# Mutating a minibinder against UspA

The target is universal stress protein UspA from Halobacteria, possibly a single domain of it.

Target sequence: MKRALVVIDDTDKHRELFAEAVEIVRGTDAELELFSWVTPDEFESDVETLEAAEQAGGGTYSNATANDIVTNFAHEFAEAVCGSNLPQYDVSSAVTEDDAVAEHILDAARQSDCDHIFLVGRRRSPTGKVLFGDVAQEVILNFDGNVTVSMS

Starting binder sequence: SVKERLSKVRKQIEKIADDVEAGKSIEELRKQSDILMELALKLIDEVKEAGSLSDEDREEYKNNFIIIFHIRFYLRRGELTPNSMKRIYAAVQ

Folding the sequences together gives this model.
């Protein structure tokens, strides 16, 4: 493992996975990248106001502001989980729909030359078989590297 | 005036920052952020009517809206803390 990407979110399962990934990263002297994302719907009502503000006063800051927010949540997440034991890390962020998040994860991992991805998957399927979630399945099938999936 | 509206927005941001430091509830902070949004909409209207901004007013206008967007997002996610406010102010430096 040379560089690992960890998908984060504000759930106990994601916090547990991140703590585990940090232990592995420190034990192997690997680099660490966090991937944080939100959907456009989380901004919907305020985005309209921010766009109106841009039109009235000039400027283009709505997209940069959304990415800054997502990045800041990644920093707060990392500090909350690991505190002073936190290794050096980078953050990739995206504002994306649920059905495109796997594509953004893969792009972030490829751009940073990650050889490992950590993410949370789903255990349940409609057929009762053990299956990964759609995001985890797409990442596994398309990533040229190792994938660790923590099942919820 | 634009300057008067900018001042009202800035003062409401300062009130929210003070309330965060004081440990006010998330519910109270959300109410204050709704007031902030009402002031923000009035500022937008005033700027539209003015038709132009000085460089100084444009910079404050931009910074105010960046701060507003951060505050509102943090409150929707359920937490706005003194550390969050520190990061928000850093975003406009």
């Amino acid at each position: 493992m040379k560089r690992a990407l960890v998908v984060i979110d504000d759930t106990d399962k994601h916090r547990e996975l991140f703590a585990e990934a940090v232990e592995i990263v420190r034990g192997t002297d690997a680099e660490l990248e966090l991937f944080s994302w939100v959907t456009p719907d989380e901004f919907e009502s305020d985005v309209e106001t921010l766009e109106a503000a841009e039109q009235a006063g000039g400027g283009t800051y709505s997209n940069a502001t959304a990415n800054d927010i997502v990045t800041n949540f990644a920093h707060e997440f990392a500090e909350a989980v690991c505190g002073s034991n936190l290794p050096q890390y980078d953050v990739s962020s995206a504002v994306t729909e649920d059905d495109a998040v796997a594509e953004h994860i893969l792009d972030a991992a490829r751009q940073s030359d990650c050889d490992h991805i950590f993410l949370v998957g789903r255990r349940r399927s409609p057929t009762g078989k053990v299956l990964f979630g759609d995001v985890a399945q797409e990442v596994i099938l398309n990533f040229d590297g190792n994938v660790t999936v923590s099942m919820s | 005036s634009v300057k008067e509206r900018l001042s009202k927005v800035r003062k409401q941001i300062e009130k929210i920052a003070d309330d965060v430091e004081a440990g006010k509830s998330i519910e109270e902070l959300r109410k204050q952020s709704d007031i902030l949004m009402e002031l923000a909409l009035k500022l937008i209207d005033e700027v539209k009517e003015a038709g132009s901004l000085s460089d100084e007013d444009r910079e404050e206008y931009k910074n105010n809206f960046i701060i507003i967007f951060h505050i509102r997002f943090y409150l929707r996610r359920g937490e706005l803390t003194p550390n969050s406010m520190k990061r928000i102010y850093a975003a406009v430096q």

All structures and effects on binding described here are computer predictions, not laboratory measurements.

## Trial 1: M37Q/K62F/F73L/Y74S

M37Q/K62F/F73L/Y74S scores below the starting design. On binder helix 3, F73 rests against the target's V38, F43, I69 and F73, whereas leucine reaches only F43 and I69. Binder Y74 touches target F73 and hydrogen-bonds to target E76, and serine keeps neither contact.

Q37 gains a hydrogen bond to target T49, and F62 moves from target Y61 to E54, G57 and G59. Shrinking two aromatic side chains plausibly outweighs these changes, though no mutation is tested alone.

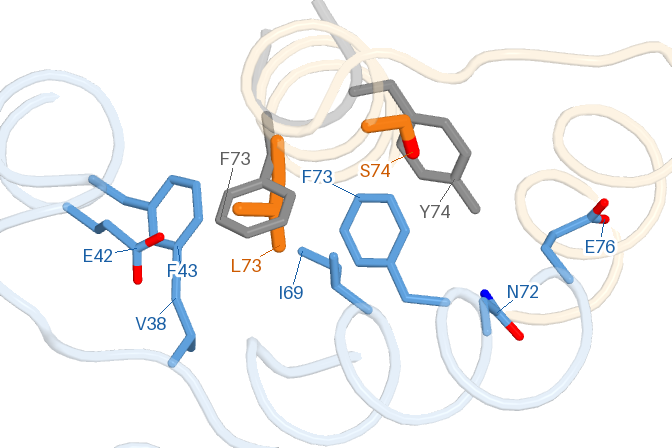
F73L and Y74S near target V38, F43, I69, F73 and E76, with old side chains in gray, new ones in orange and target residues in blue. In every panel, a dashed line is a polar contact in that particular model; the description keeps to bonds found in a majority of the models.

## Trial 2: I44T/R76L

With I44T/R76L, the design is expected to be a much weaker binder than the start. I44, on binder helix 2, covers target A52 and A53, but threonine touches only A52. R76, on helix 3, forms a salt bridge with target D46 and a hydrogen bond to the backbone of target E42. Leucine can make neither and simply lies against E42. Either loss could explain the drop.

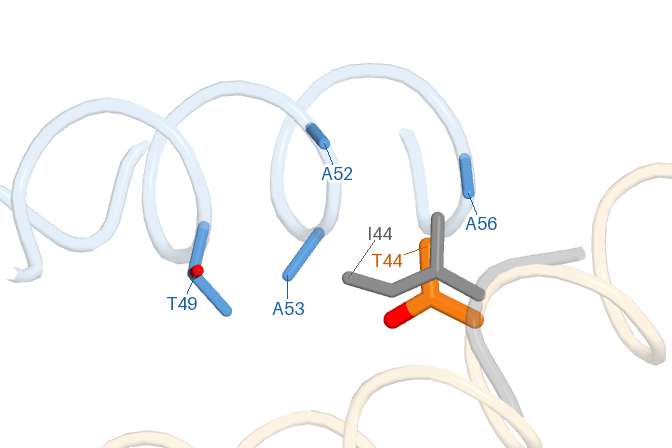
I44T beside target T49, A52, A53 and A56.

## Trial 3: Y61S

Y61S falls far below the starting design. The tyrosine, on binder helix 3, lies over target A53 and G57 and hydrogen-bonds to the A53 backbone. Such small residues leave room for a ring to sit close to the target's helix, and serine is probably too short to substitute. The mutant cannot be placed reliably, so its contacts are unknown.

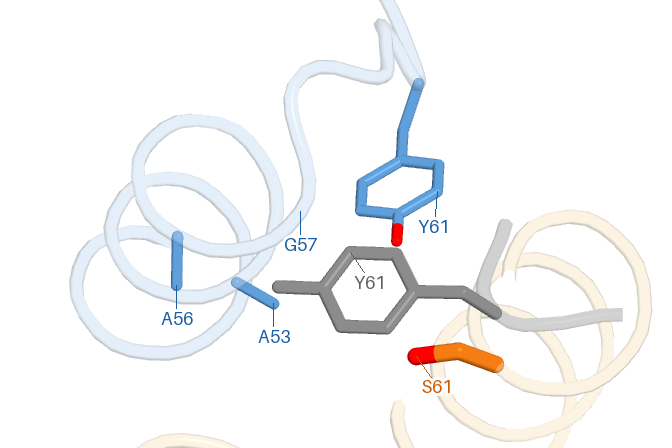
Binder Y61S near target A53, A56, G57 and Y61.

## Trial 4: I66F

By the score, I66F is inferior to the start. The isoleucine on binder helix 3 only grazes target Y61 and T65. Phenylalanine finds no lasting contact, and binder F69 loses touch with T65. The ring may fit poorly at this edge of the interface.

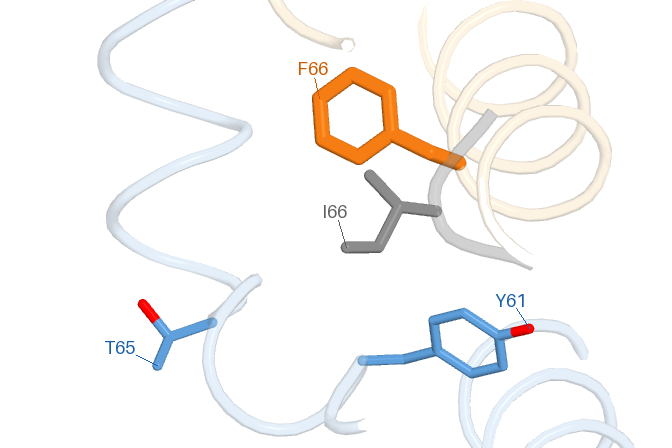
I66F near target Y61 and T65.

## Trial 5: R58Q

R58Q scores about level with the starting design, which is kept. Arginine and glutamine both hydrogen-bond from binder helix 3 to the backbone of target G57, suggesting that this contact needs no positive charge.

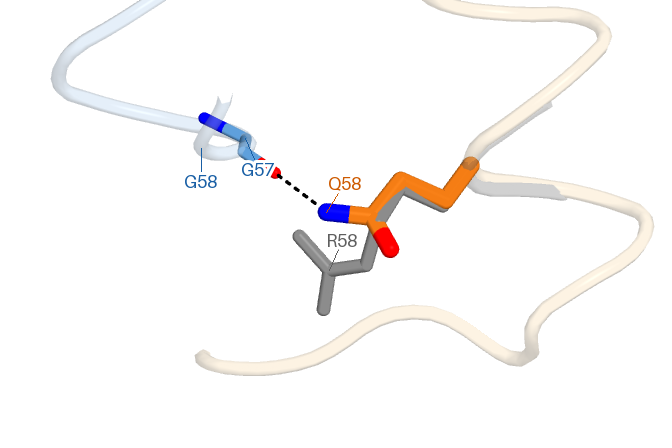
Binder R58Q beside target G57 and G58.

## Trial 6: R5M/R72Q/Y74R/E79R

R5M/R72Q/Y74R/E79R is superior by the score and becomes the best design so far. Binder R74 replaces the tyrosine's contacts with a salt bridge to target E76 and a hydrogen bond to target N72. In a binder loop, position 79 goes from no stable contact to a salt bridge with target D10, although the new arginine also sits near the target's positive R15.

Binder Q72 still touches target D46 but gives up the salt bridge, and position 5 stays off the interface. Better charge matching to this acidic surface is a likely explanation, but the four mutations share the credit.

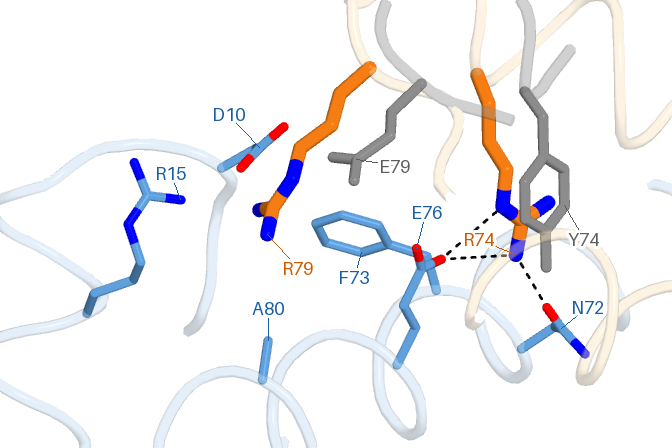
Binder Y74R and E79R with target D10, R15, N72, F73 and E76.

## Trial 7: F65M/H70L

The pair F65M/H70L scores far below the best design so far. Both sit on binder helix 3. M65 keeps the phenylalanine's contact with target A53 and adds target Y61. H70 touches target I69 and N72, while leucine retains only I69. Losing a flat ring or a polar side chain could be costly, but the contacts change little for so large a drop.

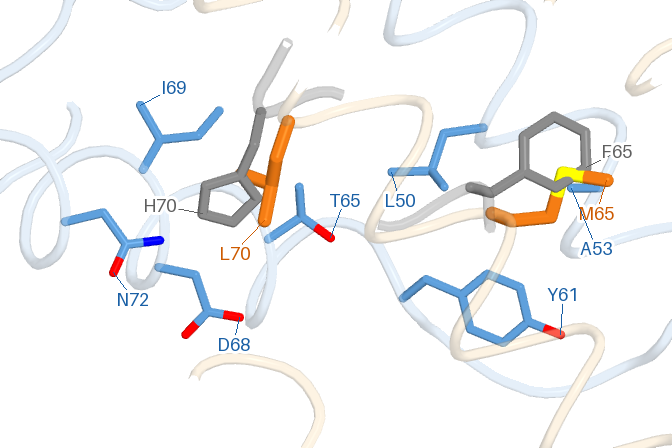
F65M and H70L among target L50, A53, Y61, I69 and N72.

## Trial 8: R30K/R87Y

R30K/R87Y is expected to be a stronger binder and is carried forward. Position 30 makes no lasting contact with either side chain. On binder helix 4, Y87 keeps the backbone hydrogen bond to target N72, lies across target H75, E76 and E79, and replaces the arginine's salt bridge to E79 with a hydrogen bond. Binder K86 now pairs with that glutamate.

The ring's broader footprint probably helps, though it is not tested alone. The gain comes despite binder M37 and F69 shedding some contacts.

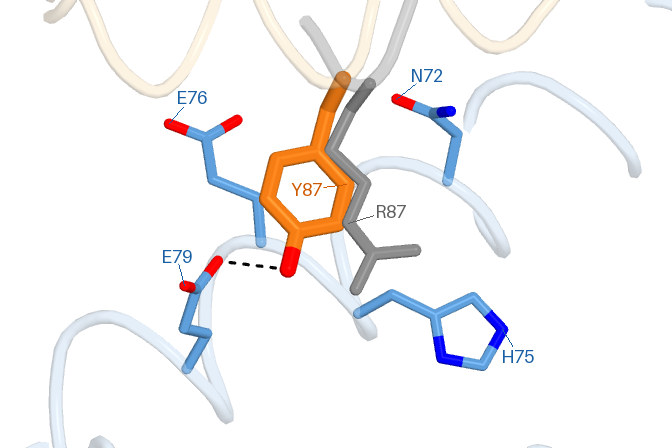
R87Y against target N72, H75, E76 and E79.

## Trial 9: F73R

F73R is far inferior by the score to the best design so far. The binder's phenylalanine nestles among target V38, F43, I69, V70 and F73. Of these, arginine keeps only I69, instead touching target D46 and forming salt bridges with it and E42. Even on an acidic target, new charge pairs apparently cannot repay leaving a hydrophobic pocket unfilled.

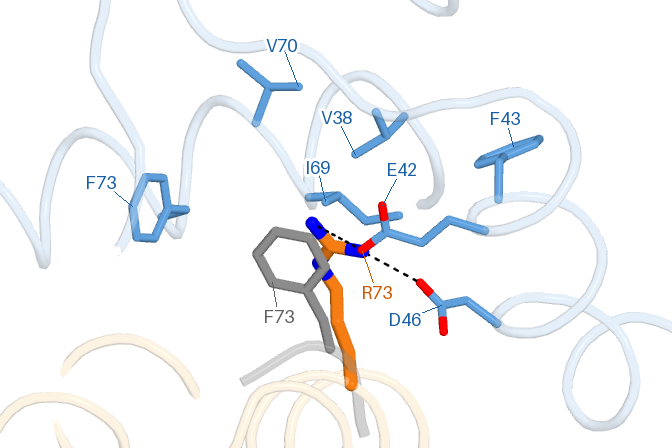
Binder F73R with target V38, E42, F43, D46, I69, V70 and F73.

## Trial 10: R74V

Predicted binding is much weaker with R74V. Valine makes no stable contact, so the salt bridge to target E76 and the hydrogen bond to target N72 disappear. Binder H70 and F73 also each lose a contact. Position 74 seems to need both reach and a polar tip, which arginine and the original tyrosine have.

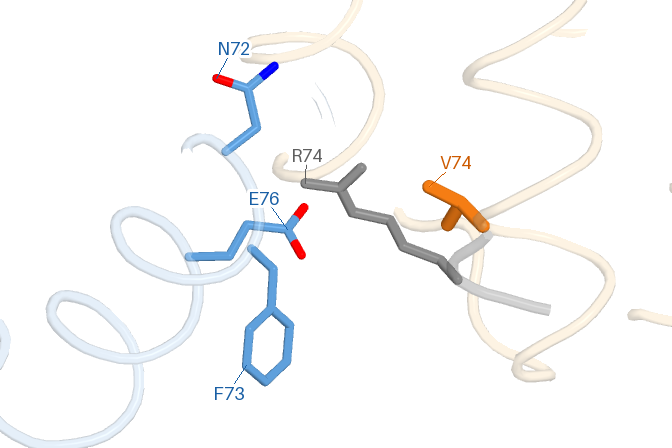
R74V near target N72, F73 and E76.

## Trial 11: R77M

R77M also lands far below the best design so far. From binder helix 3, R77 forms salt bridges with target D9 and E42 and hydrogen-bonds to the backbone of target W37. Methionine holds none of these. Since it too is long and flexible, the missing charged, hydrogen-bonding tip is the likely cause.

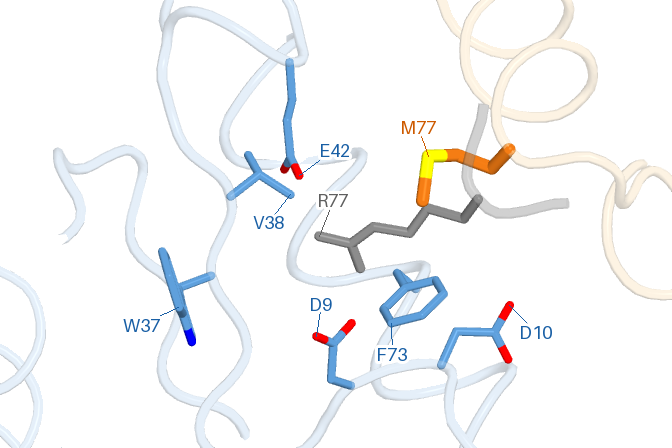
R77M near target D9, W37 and E42.

## Trial 12: S84A

S84A scores above the best design so far and takes its place. The serine on binder helix 4 hydrogen-bonds to target E76, which alanine merely brushes. Binder N83 now touches and hydrogen-bonds to E76, while binder K86 and Y87 lose their polar bonds to target E79.

These exchanges do not clearly explain the gain. Alanine favors helices and may let this one settle better.

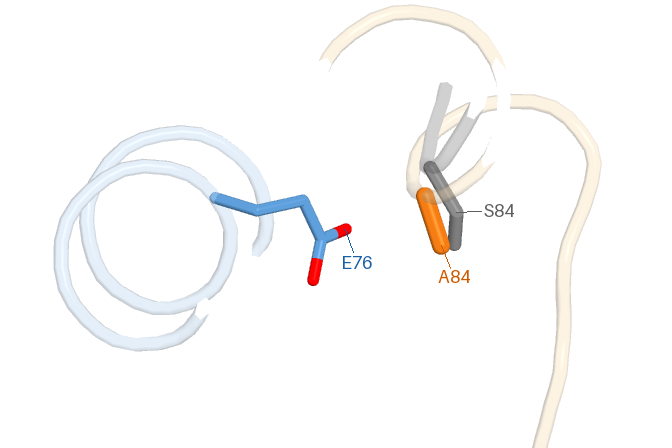
S84A beside target E76.

## Trial 13: H70T

H70T is expected to be a far weaker binder than the S84A design. Here the histidine hydrogen-bonds to the backbone of target N63 and touches target I69 and N72. Threonine keeps only I69. Binder F73 also loses part of its pocket, and binder R74 its bond to N72, though a few polar contacts appear elsewhere.

Leucine likewise reached only I69 in trial 7, suggesting that histidine's combination of ring and polarity suits this spot.

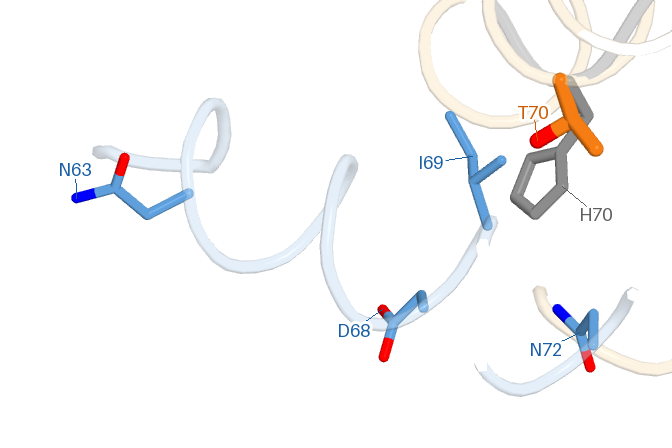
H70T near target N63, D68, I69 and N72.

## Trial 14: Q72L/F73I/R74L/A84L

Together, Q72L/F73I/R74L/A84L score far below the best design so far. Binder I73 keeps target F43 and I69 and adds D46, but loses V38, V70 and F73. Binder L74 still touches target F73, without arginine's bonds to N72 and E76. Binder L84 gains contact with those two residues, and position 72 remains marginal.

The losses at 73 and 74 echo earlier single mutations and probably dominate, although this trial cannot separate them.

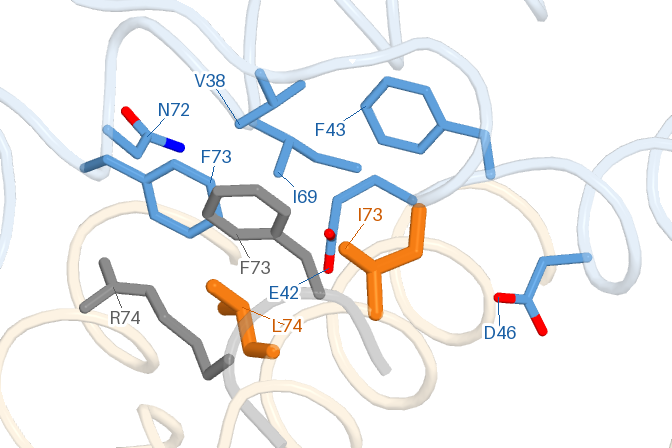
Binder F73I and R74L with target V38, F43, D46, I69, N72 and F73.

## Trial 15: L53V/I66M

L53V/I66M is inferior by the score and is not kept. L53, in a binder loop, skims target G57, while valine has no lasting contact. Binder M66 trades isoleucine's contact with target N63 for target Y61 and T65. These modest shifts offer no clear explanation.

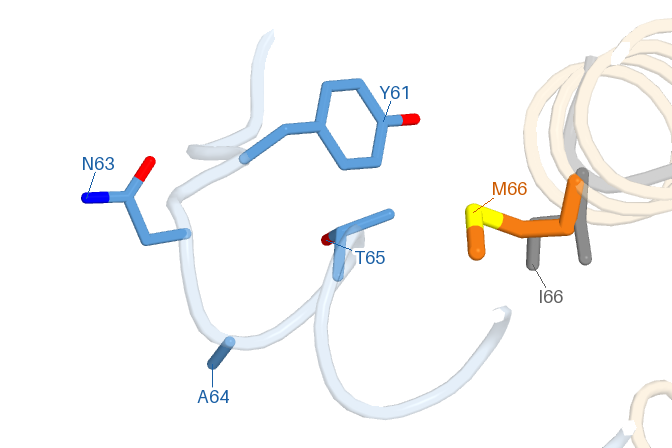
I66M near target Y61, N63, A64 and T65.

## The final design

The best design overall comes from trial 12 and carries R5M/R30K/R72Q/Y74R/E79R/S84A/R87Y. It scores far above the start, and its interface is predicted with confidence.

Final binder sequence: SVKEMLSKVRKQIEKIADDVEAGKSIEELKKQSDILMELALKLIDEVKEAGSLSDEDREEYKNNFIIIFHIQFRLRRGRLTPNAMKYIYAAVQ

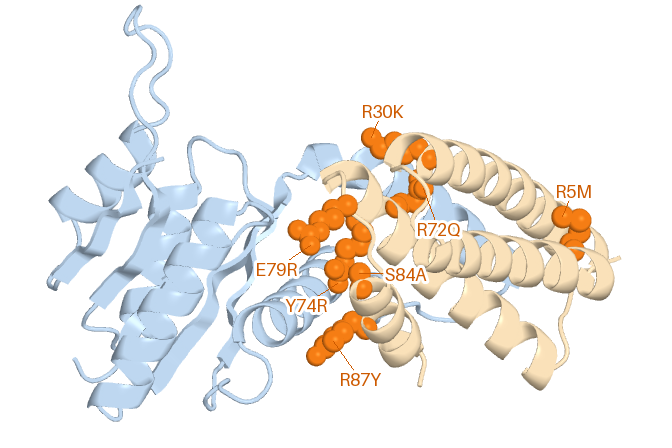
The final complex, with the target in pale blue, the binder in pale orange and side chains that differ from the start as orange spheres.

## What UspA wants from a binder

The predictions favor an interface carried by binder helix 3, with rings at three key positions. F73 fills the target's hydrophobic pocket of V38, F43, I69, V70 and F73. Y61 covers target A53 and G57, and H70 links target N63, I69 and N72. Binder I44, F65 and F69 add nonpolar contact along the target helix that includes T49 to A53, though none is tested alone.

Around this core, the models favor arginines facing acidic residues: binder R74 at target E76, and binder R77 at target D9 and E42. Binder R76 at target D46 and binder R79 at target D10 fit the pattern, with evidence only from combined mutations. On binder helix 4, alanine is preferred to serine at 84, and tyrosine appears to suit 87. Binder position 58 accepts either arginine or glutamine.

The predictions argue against putting charge or smaller aliphatic side chains at binder position 73, shrinking Y61 or H70, placing phenylalanine at 66, and swapping R74 or R77 for nonpolar residues.